# Fitting a minibinder to a Larkinella DNRLRE domain

This site on a DNRLRE domain-containing protein from Larkinella poses a mixed chemical problem. Greasy rings and prolines lie among small polar residues and loop backbone, so a binder must cover nonpolar surface without stranding groups that need hydrogen bonds.

Target sequence: MKCFFKLTTIVLALSLQACMQDHLPITHLVLQPDAAKGQDALFSNGSPNAKYGNEEDLFFSAVHTEKPVPLDPISRSVVQFDLGSIPENSTIQQAYIYLYFNPTSPYRYPGYPGHIGDNAFFIQRTTSLWDESTVTWNTQPQSTTVNQVAVPAATSPTQDYVIDVTKLVQDMVDNKATSYGFFMRHQLEELFKVTFIASSDHPNAALHPKLEINYIAK

Starting binder, 87 residues: DFDFDKDDEEVEKLDKEEVKEGVEYFFKRFGMDIKVKNNSDDDDEVDITFDMNDDGKDSTKEVTISFEDLKELLKELLSLLRKYRNR

The predicted pose of the binder on its target:
Amino acid sequence: MKCFFKLTTIVLALSLQACMQDHLPITHLVLQPDAAKGQDALFSNGSPNAKYGNEEDLFFSAVHTEKPVPLDPISRSVVQFDLGSIPENSTIQQAYIYLYFNPTSPYRYPGYPGHIGDNAFFIQRTTSLWDESTVTWNTQPQSTTVNQVAVPAATSPTQDYVIDVTKLVQDMVDNKATSYGFFMRHQLEELFKVTFIASSDHPNAALHPKLEINYIAK
Amino acid sequence: DFDFDKDDEEVEKLDKEEVKEGVEYFFKRFGMDIKVKNNSDDDDEVDITFDMNDDGKDSTKEVTISFEDLKELLKELLSLLRKYRNR
């Protein structure tokens, strides 16, 4: 009885060990940097040398006006996260970016609740170097459409966004030398649309851009 | 703060400085800094100055319009905003 009980215990322990060895560990990484570590900026062709990297907003927009002359002002936004802790050759299981509506944006029209127009947008991988303190429309980084995510137009004027960016983050890990975060622009940069997102400079830290990653290190 | 919920009759009652402010603040909400200055040669006119980048080329544009045309511009901008506010 005693030897049979000990043998059964050893077999069960070895079976648990073998099961654990067959199970690749998933690492959970959450990045929600503050102003000191965050890198995000907006830029506009209507102020092509202006620097907006310290703004509480990451808005992007498009409008067409006929007067005083025909104008097509456009703004776009960029955000990046430090992926340096993810080992080379890691497999990204899931990645989600969280972008929060900025309820205190100074760019909102008083009396208007938030997002404007048919504001469907793209999230793309940014492929050239930029810095939030110096980037302008004229120095805006390049992006790629490869694995870009199409985000449908908001159904609420104060909508937050949780977007599957798994393939984009995998591309960033696979191409670290040509990856500089996310680039956001409207799918159609025309008519009248605005998307309001809080930046990492926002006084409410809960609204900072957040990236959640599950990966397997190799 | 400029009240962007004005109708055309309310805009007609605005003075010159209020109309200039409304137009400047409308564009500022898109990250576009324009300046509306009184024309030095004609008190009934304004000069609007703005910078653009069109297809990779910077330009500075200036246009001179009457104050009445500036009021019509403001009405059109507010109408545009109303058109898209309910999306």
């Amino acid at each position: 009885m005693k030897c049979f009980f000990k043998l059964t215990t050893i077999v069960l322990a070895l079976s648990l060990q073998a099961c654990m060895q067959d199970h690749l560990p998933i690492t959970h990484l959450v990045l929600q940097p503050d102003a000191a570590k965050g890198q995000d900026a907006l830029f506009s062709n209507g102020s092509p040398n202006a620097k907006y990297g310290n703004e509480e907003d990451l808005f992007f927009s498009a409008v067409h006006t006929e007067k005083p002359v025909p104008l097509d002002p456009i703004s776009r936004s960029v955000v990046q996260f430090d992926l340096g802790s993810i080992p080379e050759n890691s497999t990204i299981q899931q990645a989600y970016i969280y972008l929060y509506f900025n309820p205190t944006s100074p760019y909102r029209y008083p009396g208007y609740p938030g997002h404007i127009g048919d504001n469907a947008f793209f999230i793309q991988r940014t492929t050239s170097l930029w810095d939030e303190s110096t980037v302008t429309w004229n120095t805006q980084p390049q992006s790629t459409t490869v694995n870009q995510v199409a985000v449908p137009a908001a159904t609420s004027p104060t909508q937050d966004y949780v977007i599957d960016v798994t393939k984009l983050v995998q591309d960033m890990v696979d191409n670290k030398a040509t990856s500089y975060g996310f680039f956001m622009r409207h799918q159609l940069e025309e008519l009248f649309k605005v998307t309001f997102i809080a930046s990492s400079d926002h006084p409410n830290a809960a609204l900072h851009p957040k990236l959640e990653i599950n990966y397997i290190a190799k | 703060d400029f009240d962007f919920d004005k109708d055309d009759e309310e805009v007609e009652k605005l003075d010159k400085e209020e109309v200039k402010e409304g137009v400047e603040y409308f564009f500022k909400r898109f990250g576009m800094d324009i300046k509306v200055k009184n024309n030095s040669d004609d008190d009934d006119e304004v000069d609007i100055t703005f910078d653009m980048n069109d297809d990779g080329k910077d330009s500075t544009k200036e246009v001179t319009i009457s104050f009445e045309d500036l009021k019509e511009l403001l009405k059109e901008l507010l109408s545009l905003l109303r058109k898209y506010r309910n999306r």

All structures and outcomes here are computed, and none has been checked by experiment. Each step alters the baseline, the best design so far.

## The second helix and the following loop

Step 1 is Phe30Met + Gly31Ala. Binder Phe30, in the second helix, lies against target Ser61, Val63, Tyr109, Phe192 and Val194, while the backbone of loop residue Gly31 hydrogen-bonds to target Ser47 and Tyr52. In the model, the pair greatly enhances binding and becomes the baseline. Met30 gives up target Tyr109 and reaches Ala62; Ala31 touches target Phe59 and takes over position 30's backbone bond to Ser44. A flexible chain and an added methyl may fit more snugly, though their contributions cannot be separated.

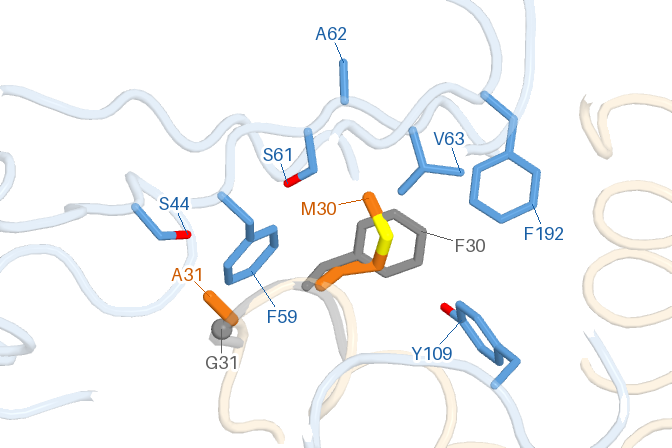
Phe30Met + Gly31Ala near target Ser44, Phe59, Val63 and Phe192, with old side chains gray, new ones orange and target residues blue. In every panel, a dashed line is a polar contact in that particular model; some don't hold up in repeat predictions, and the text doesn't count them.

Step 2, Arg29Gln, replaces a helix residue that rests on target Tyr107 and Tyr109 and bonds to the Arg108 backbone. It leaves an about equally good predicted binder, so Arg29 stays. Glutamine keeps those contacts and adds backbone bonds to target Pro106 and Tyr107, suggesting that the charge is dispensable.

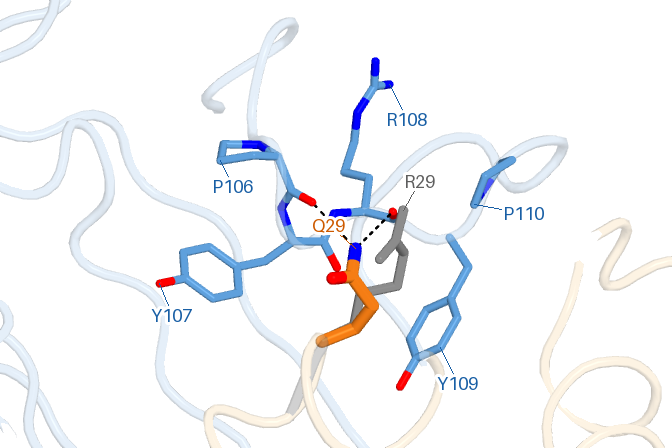
Arg29Gln beside target Pro106 through Pro110.

## The second strand and third helix

Step 3, Asp51Arg, reverses the charge of a strand residue touching target Pro48. Predicted binding improves, and Arg51 joins the baseline. It touches the same proline and forms no salt bridge with the target, so the contacts leave the gain unexplained.

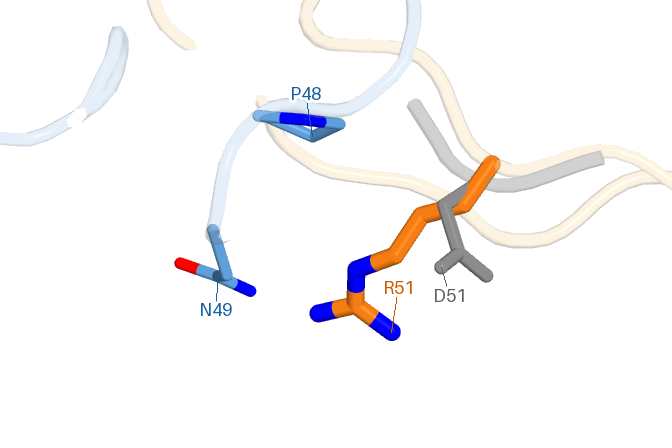
Asp51Arg near target Pro48 and Asn49.

Step 4 is Leu81Tyr + Arg85Gln. Leu81, in the third helix, nestles against target Tyr109, Tyr112 and Phe192; Arg85, just beyond it, touches target Tyr112. The variant is expected to bind far more weakly and is dropped. Both positions keep their partners, and Tyr81 adds a bond to the target's Pro110 backbone, but binder Asn53 loses its backbone pairing with target Asn45. The larger ring may shift the binder, although either change could be responsible.

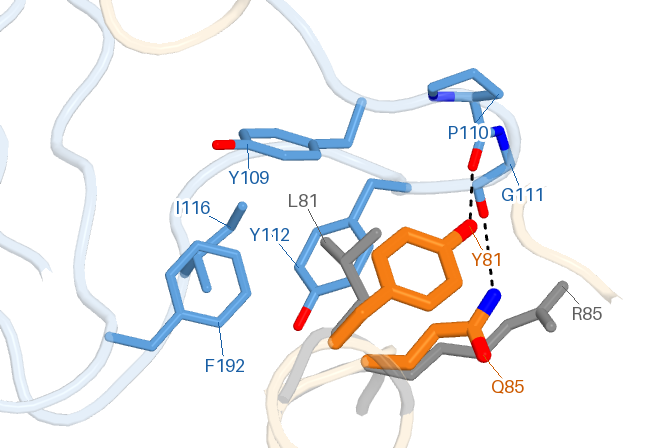
Leu81Tyr + Arg85Gln among target Tyr109, Pro110, Tyr112 and Phe192.

## Around the target's rings and prolines

Step 5 is Phe27Ser + Arg29Lys, both in the second helix. Phe27 covers target Leu71 and Pro73, and Arg29 lies along target Tyr107 through Pro110. Modeled binding is severely impaired, and the baseline stands. No reliable placement emerges for the variant. Serine could leave a greasy patch uncovered, but this step alone cannot assign blame.

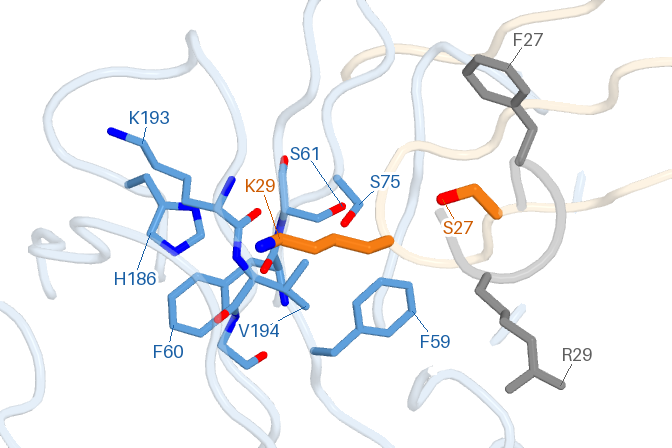
Phe27Ser + Arg29Lys overlaid on the earlier pose, with target Phe59, Ser61 and Val194.

Step 6, Phe26Val, shrinks a helix residue that presses on target Tyr109 and Phe192. It yields a much weaker predicted binder and is discarded. Valine retains only the backbone bond to target Tyr109, and binder Met30 slips off target Ser61 and Ala62. Valine is probably too short to replace the ring, and its branched shape suits helices poorly.

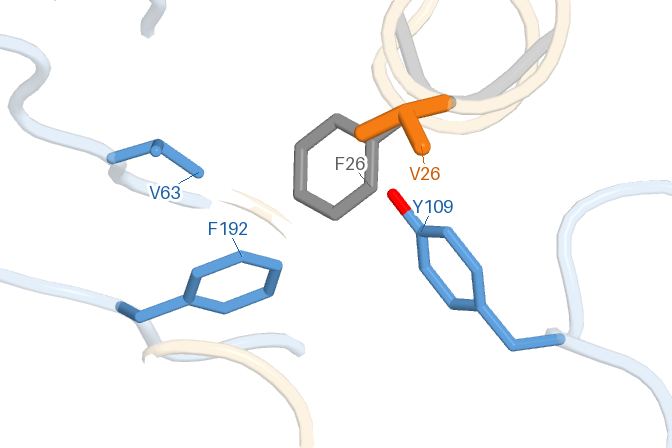
Phe26Val near target Val63, Tyr109 and Phe192.

Step 7, Phe2Gly, removes a ring in the binder's opening loop that only grazes target Pro110. Computed binding deteriorates sharply, so Phe2 stays. The variant has no dependable pose. So slight a contact hardly explains this; the ring may support the binder's own fold.

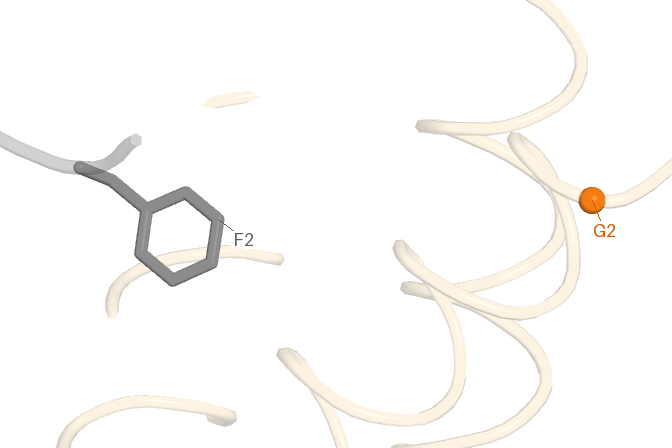
Phe2Gly overlaid on the earlier pose, with no target residue near enough to draw.

Step 8, Met30Phe + Ala31Gly, restores the starting residues. Met30 currently touches target Ser61, Ala62, Val63 and Phe192, and Ala31 touches target Tyr52 and Phe59. This variant should bind far more weakly than the baseline and is set aside. Phe30 regains target Tyr109 and Val194, but Gly31 offers only backbone bonds. The reversal agrees with step 1 and suggests that fit matters more than ring area here.

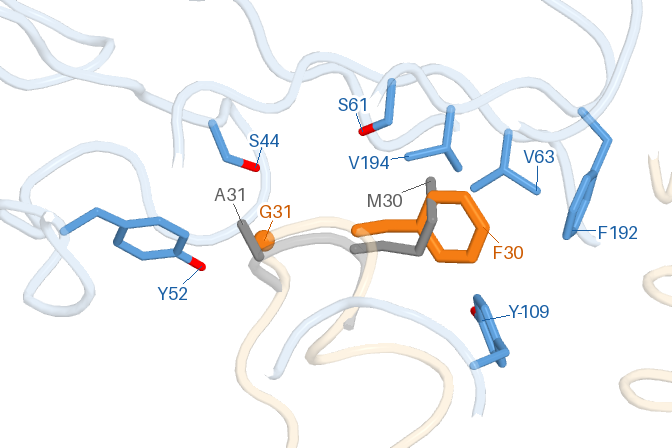
Met30Phe + Ala31Gly near target Ser44, Tyr52, Val63 and Phe192.

Step 9 is Phe26Tyr + Ile65Asp. Phe26 contacts target Tyr109 and Phe192, while Ile65, on the third strand, touches target Pro68. Binding appears essentially unaffected in the model, and neither change is kept. Tyr26 holds target Tyr109 but loses Phe192. Asp65 makes no lasting contact, while binder Ile48 and Val63 meet target Pro68 instead. Alongside step 6, this suggests that a ring against target Tyr109 is what counts at position 26.

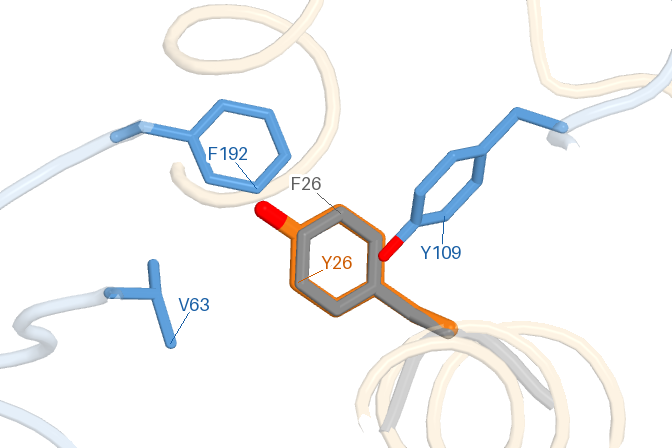
Phe26Tyr near target Val63, Tyr109 and Phe192.

Step 10 is Met30Asp + Leu80Thr. Both old residues touch target Phe192, Leu80 from the third helix, and Met30 also covers target Ser61 through Val63. The result is a far weaker predicted binder, which is rejected. Its placement is uncertain. Burying a carboxylate is costly and threonine offers less nonpolar surface, so either could contribute.

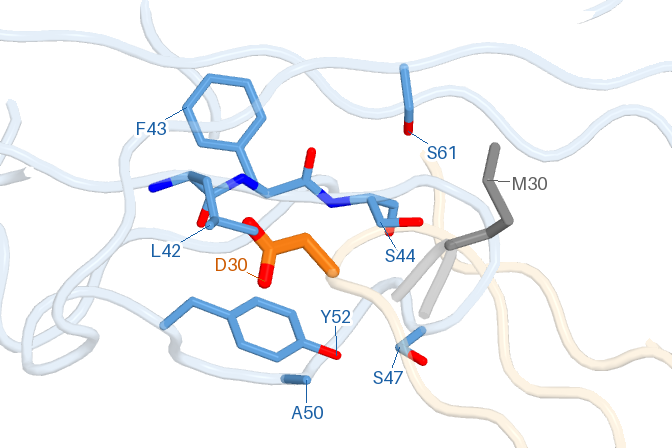
Met30Asp overlaid on the earlier pose, with target Leu42, Ser44, Tyr52 and Ser61.

Step 11 is Arg29Lys alone, at the residue lying along target Tyr107 through Pro110. Predicted binding persists about unchanged, and arginine remains. Lysine still touches both target tyrosines and bonds to the Pro106 and Arg108 backbone. This tolerance points to Phe27Ser as the likely culprit in step 5.

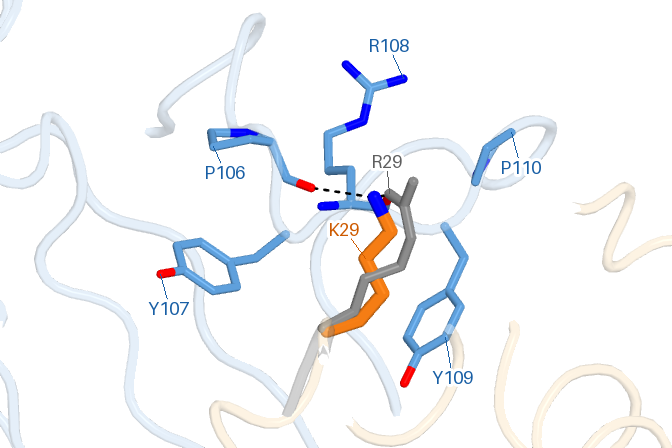
Arg29Lys beside target Pro106 through Pro110.

## The second strand and its neighbors

Step 12 is Met52Trp + Leu81Arg. Strand residue Met52 touches target Asn45 and Asp72, and Leu81 sits among target Tyr109, Tyr112 and Phe192. Much weaker binding is expected, so the variant is dropped. It finds no convincing pose. Tryptophan may crowd the target's loops, or arginine may bring charge into a nonpolar cluster.

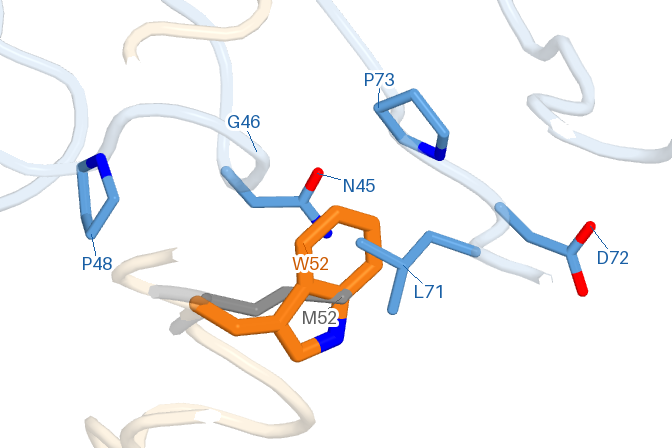
Met52Trp near target Asn45, Leu71, Asp72 and Pro73.

Step 13, Asn53Leu, replaces a strand residue that pairs backbones with target Asn45, bonds to Asn138, and touches Pro48 and Trp137. The model indicates impaired binding, and Asn53 stays. Leucine keeps only target Trp137, and binder Asp58 also loses its bond to target Asn138. Though similar in size, leucine lacks the amide that probably organizes this polar network.

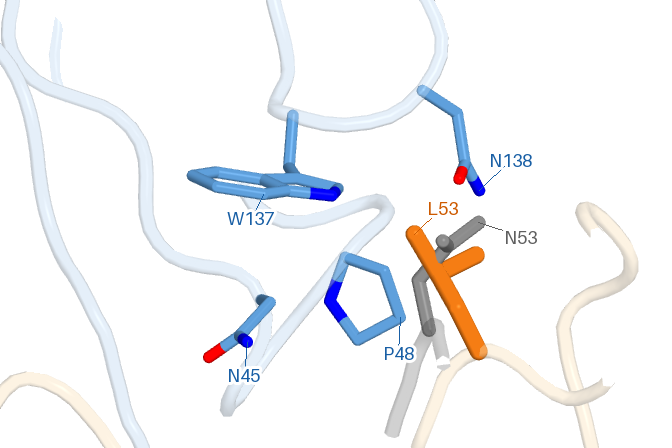
Asn53Leu among target Asn45, Pro48, Trp137 and Asn138.

Step 14, Phe50Tyr, adds a hydroxyl to a strand residue resting on target Val69 and Leu71. It produces a stronger predicted binder and becomes the baseline. Tyr50 keeps the same partners, while distant binder Asn86 now touches target His115. The hydroxyl makes no evident bond to the target, so the reason is unclear.

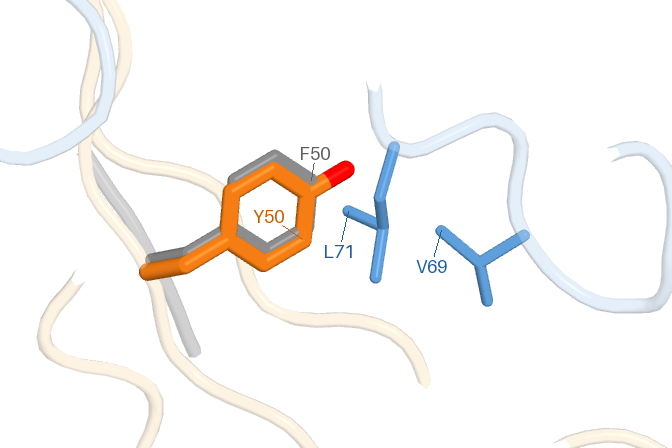
Phe50Tyr against target Val69 and Leu71.

## The target's loops

Step 15 is Ala31Ile + Glu76Val. Ala31 touches target Tyr52 and Phe59, with backbone bonds to Ser44 and Ser47; Glu76, in the third helix, touches target Thr65 and bonds to the Glu66 backbone. Computed binding falls steeply, and both changes are discarded. No trustworthy pose results. Isoleucine may overfill alanine's niche, while valine cannot make glutamate's side-chain hydrogen bond.

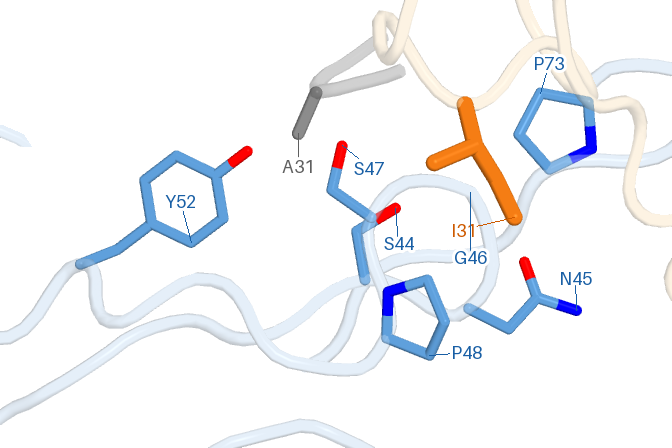
Ala31Ile overlaid on the earlier pose, with target Ser44, Ser47 and Tyr52.

Step 16, Glu76Gln, neutralizes the residue contacting target Thr65 and Glu66. Binding is expected to be on par with the baseline, which stands. Glutamine keeps those contacts and adds a bond to the target's Lys67 backbone, while binder Asn86 releases target His115. The negative charge seems unnecessary.

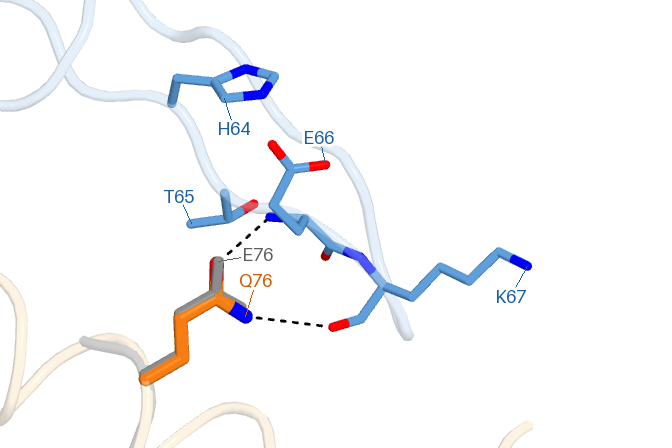
Glu76Gln beside target His64 through Lys67.

Step 17 is Lys28Tyr + Asp69Asn. Lys28, in the second helix, merely brushes target Tyr107, and Asp69, in the third, touches target Pro68. Modeled binding looks much the same, so neither is adopted. Tyr28 settles on target Tyr107 and Asn69 keeps target Pro68, showing that added contact need not raise predicted affinity.

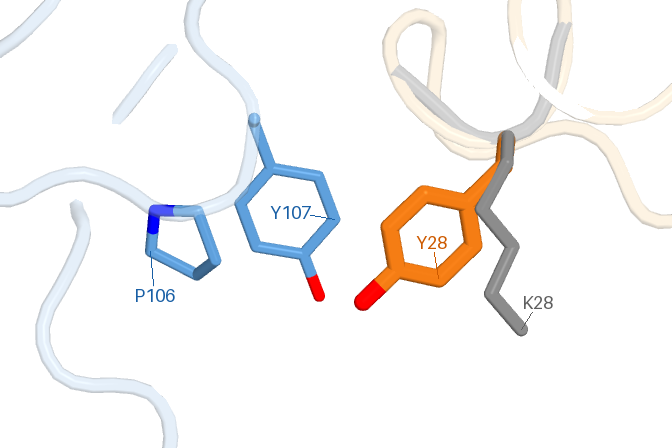
Lys28Tyr near target Pro106 and Tyr107.

## What this target wants

The best design carries Phe30Met + Gly31Ala + Phe50Tyr + Asp51Arg and is predicted, with a confidently modeled interface, to bind far better than the start.

Final binder: DFDFDKDDEEVEKLDKEEVKEGVEYFFKRMAMDIKVKNNSDDDDEVDITYRMNDDGKDSTKEVTISFEDLKELLKELLSLLRKYRNR

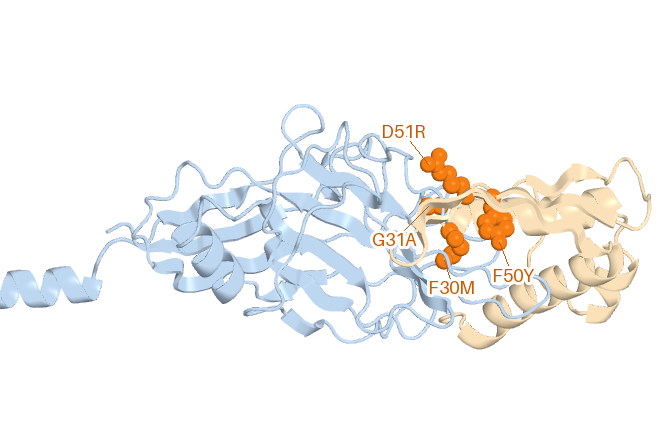
The final complex, with the target pale blue, the binder pale orange and side chains that differ from the start as orange spheres.

The predictions favor a nonpolar center: an aromatic ring at binder position 26 against target Tyr109, phenylalanine at 27 over target Leu71 and Pro73, and Met30 paired with a small Ala31. Binder Leu80 and Leu81 flank target Phe192 and seem worth keeping, though they were only changed alongside other residues.

On the binder's second strand, the models prefer Tyr50 and Arg51, for unclear reasons, and the amide of Asn53 beside target Asn138. Binder positions 29 and 76 accept other long polar side chains that bond to target backbone.

The predictions argue against shrinking the binder's rings at 2, 26 or 27, or making 53 nonpolar. Less certainly, they disfavor charge at 30 or 81 and extra bulk at 31, 52 or 81.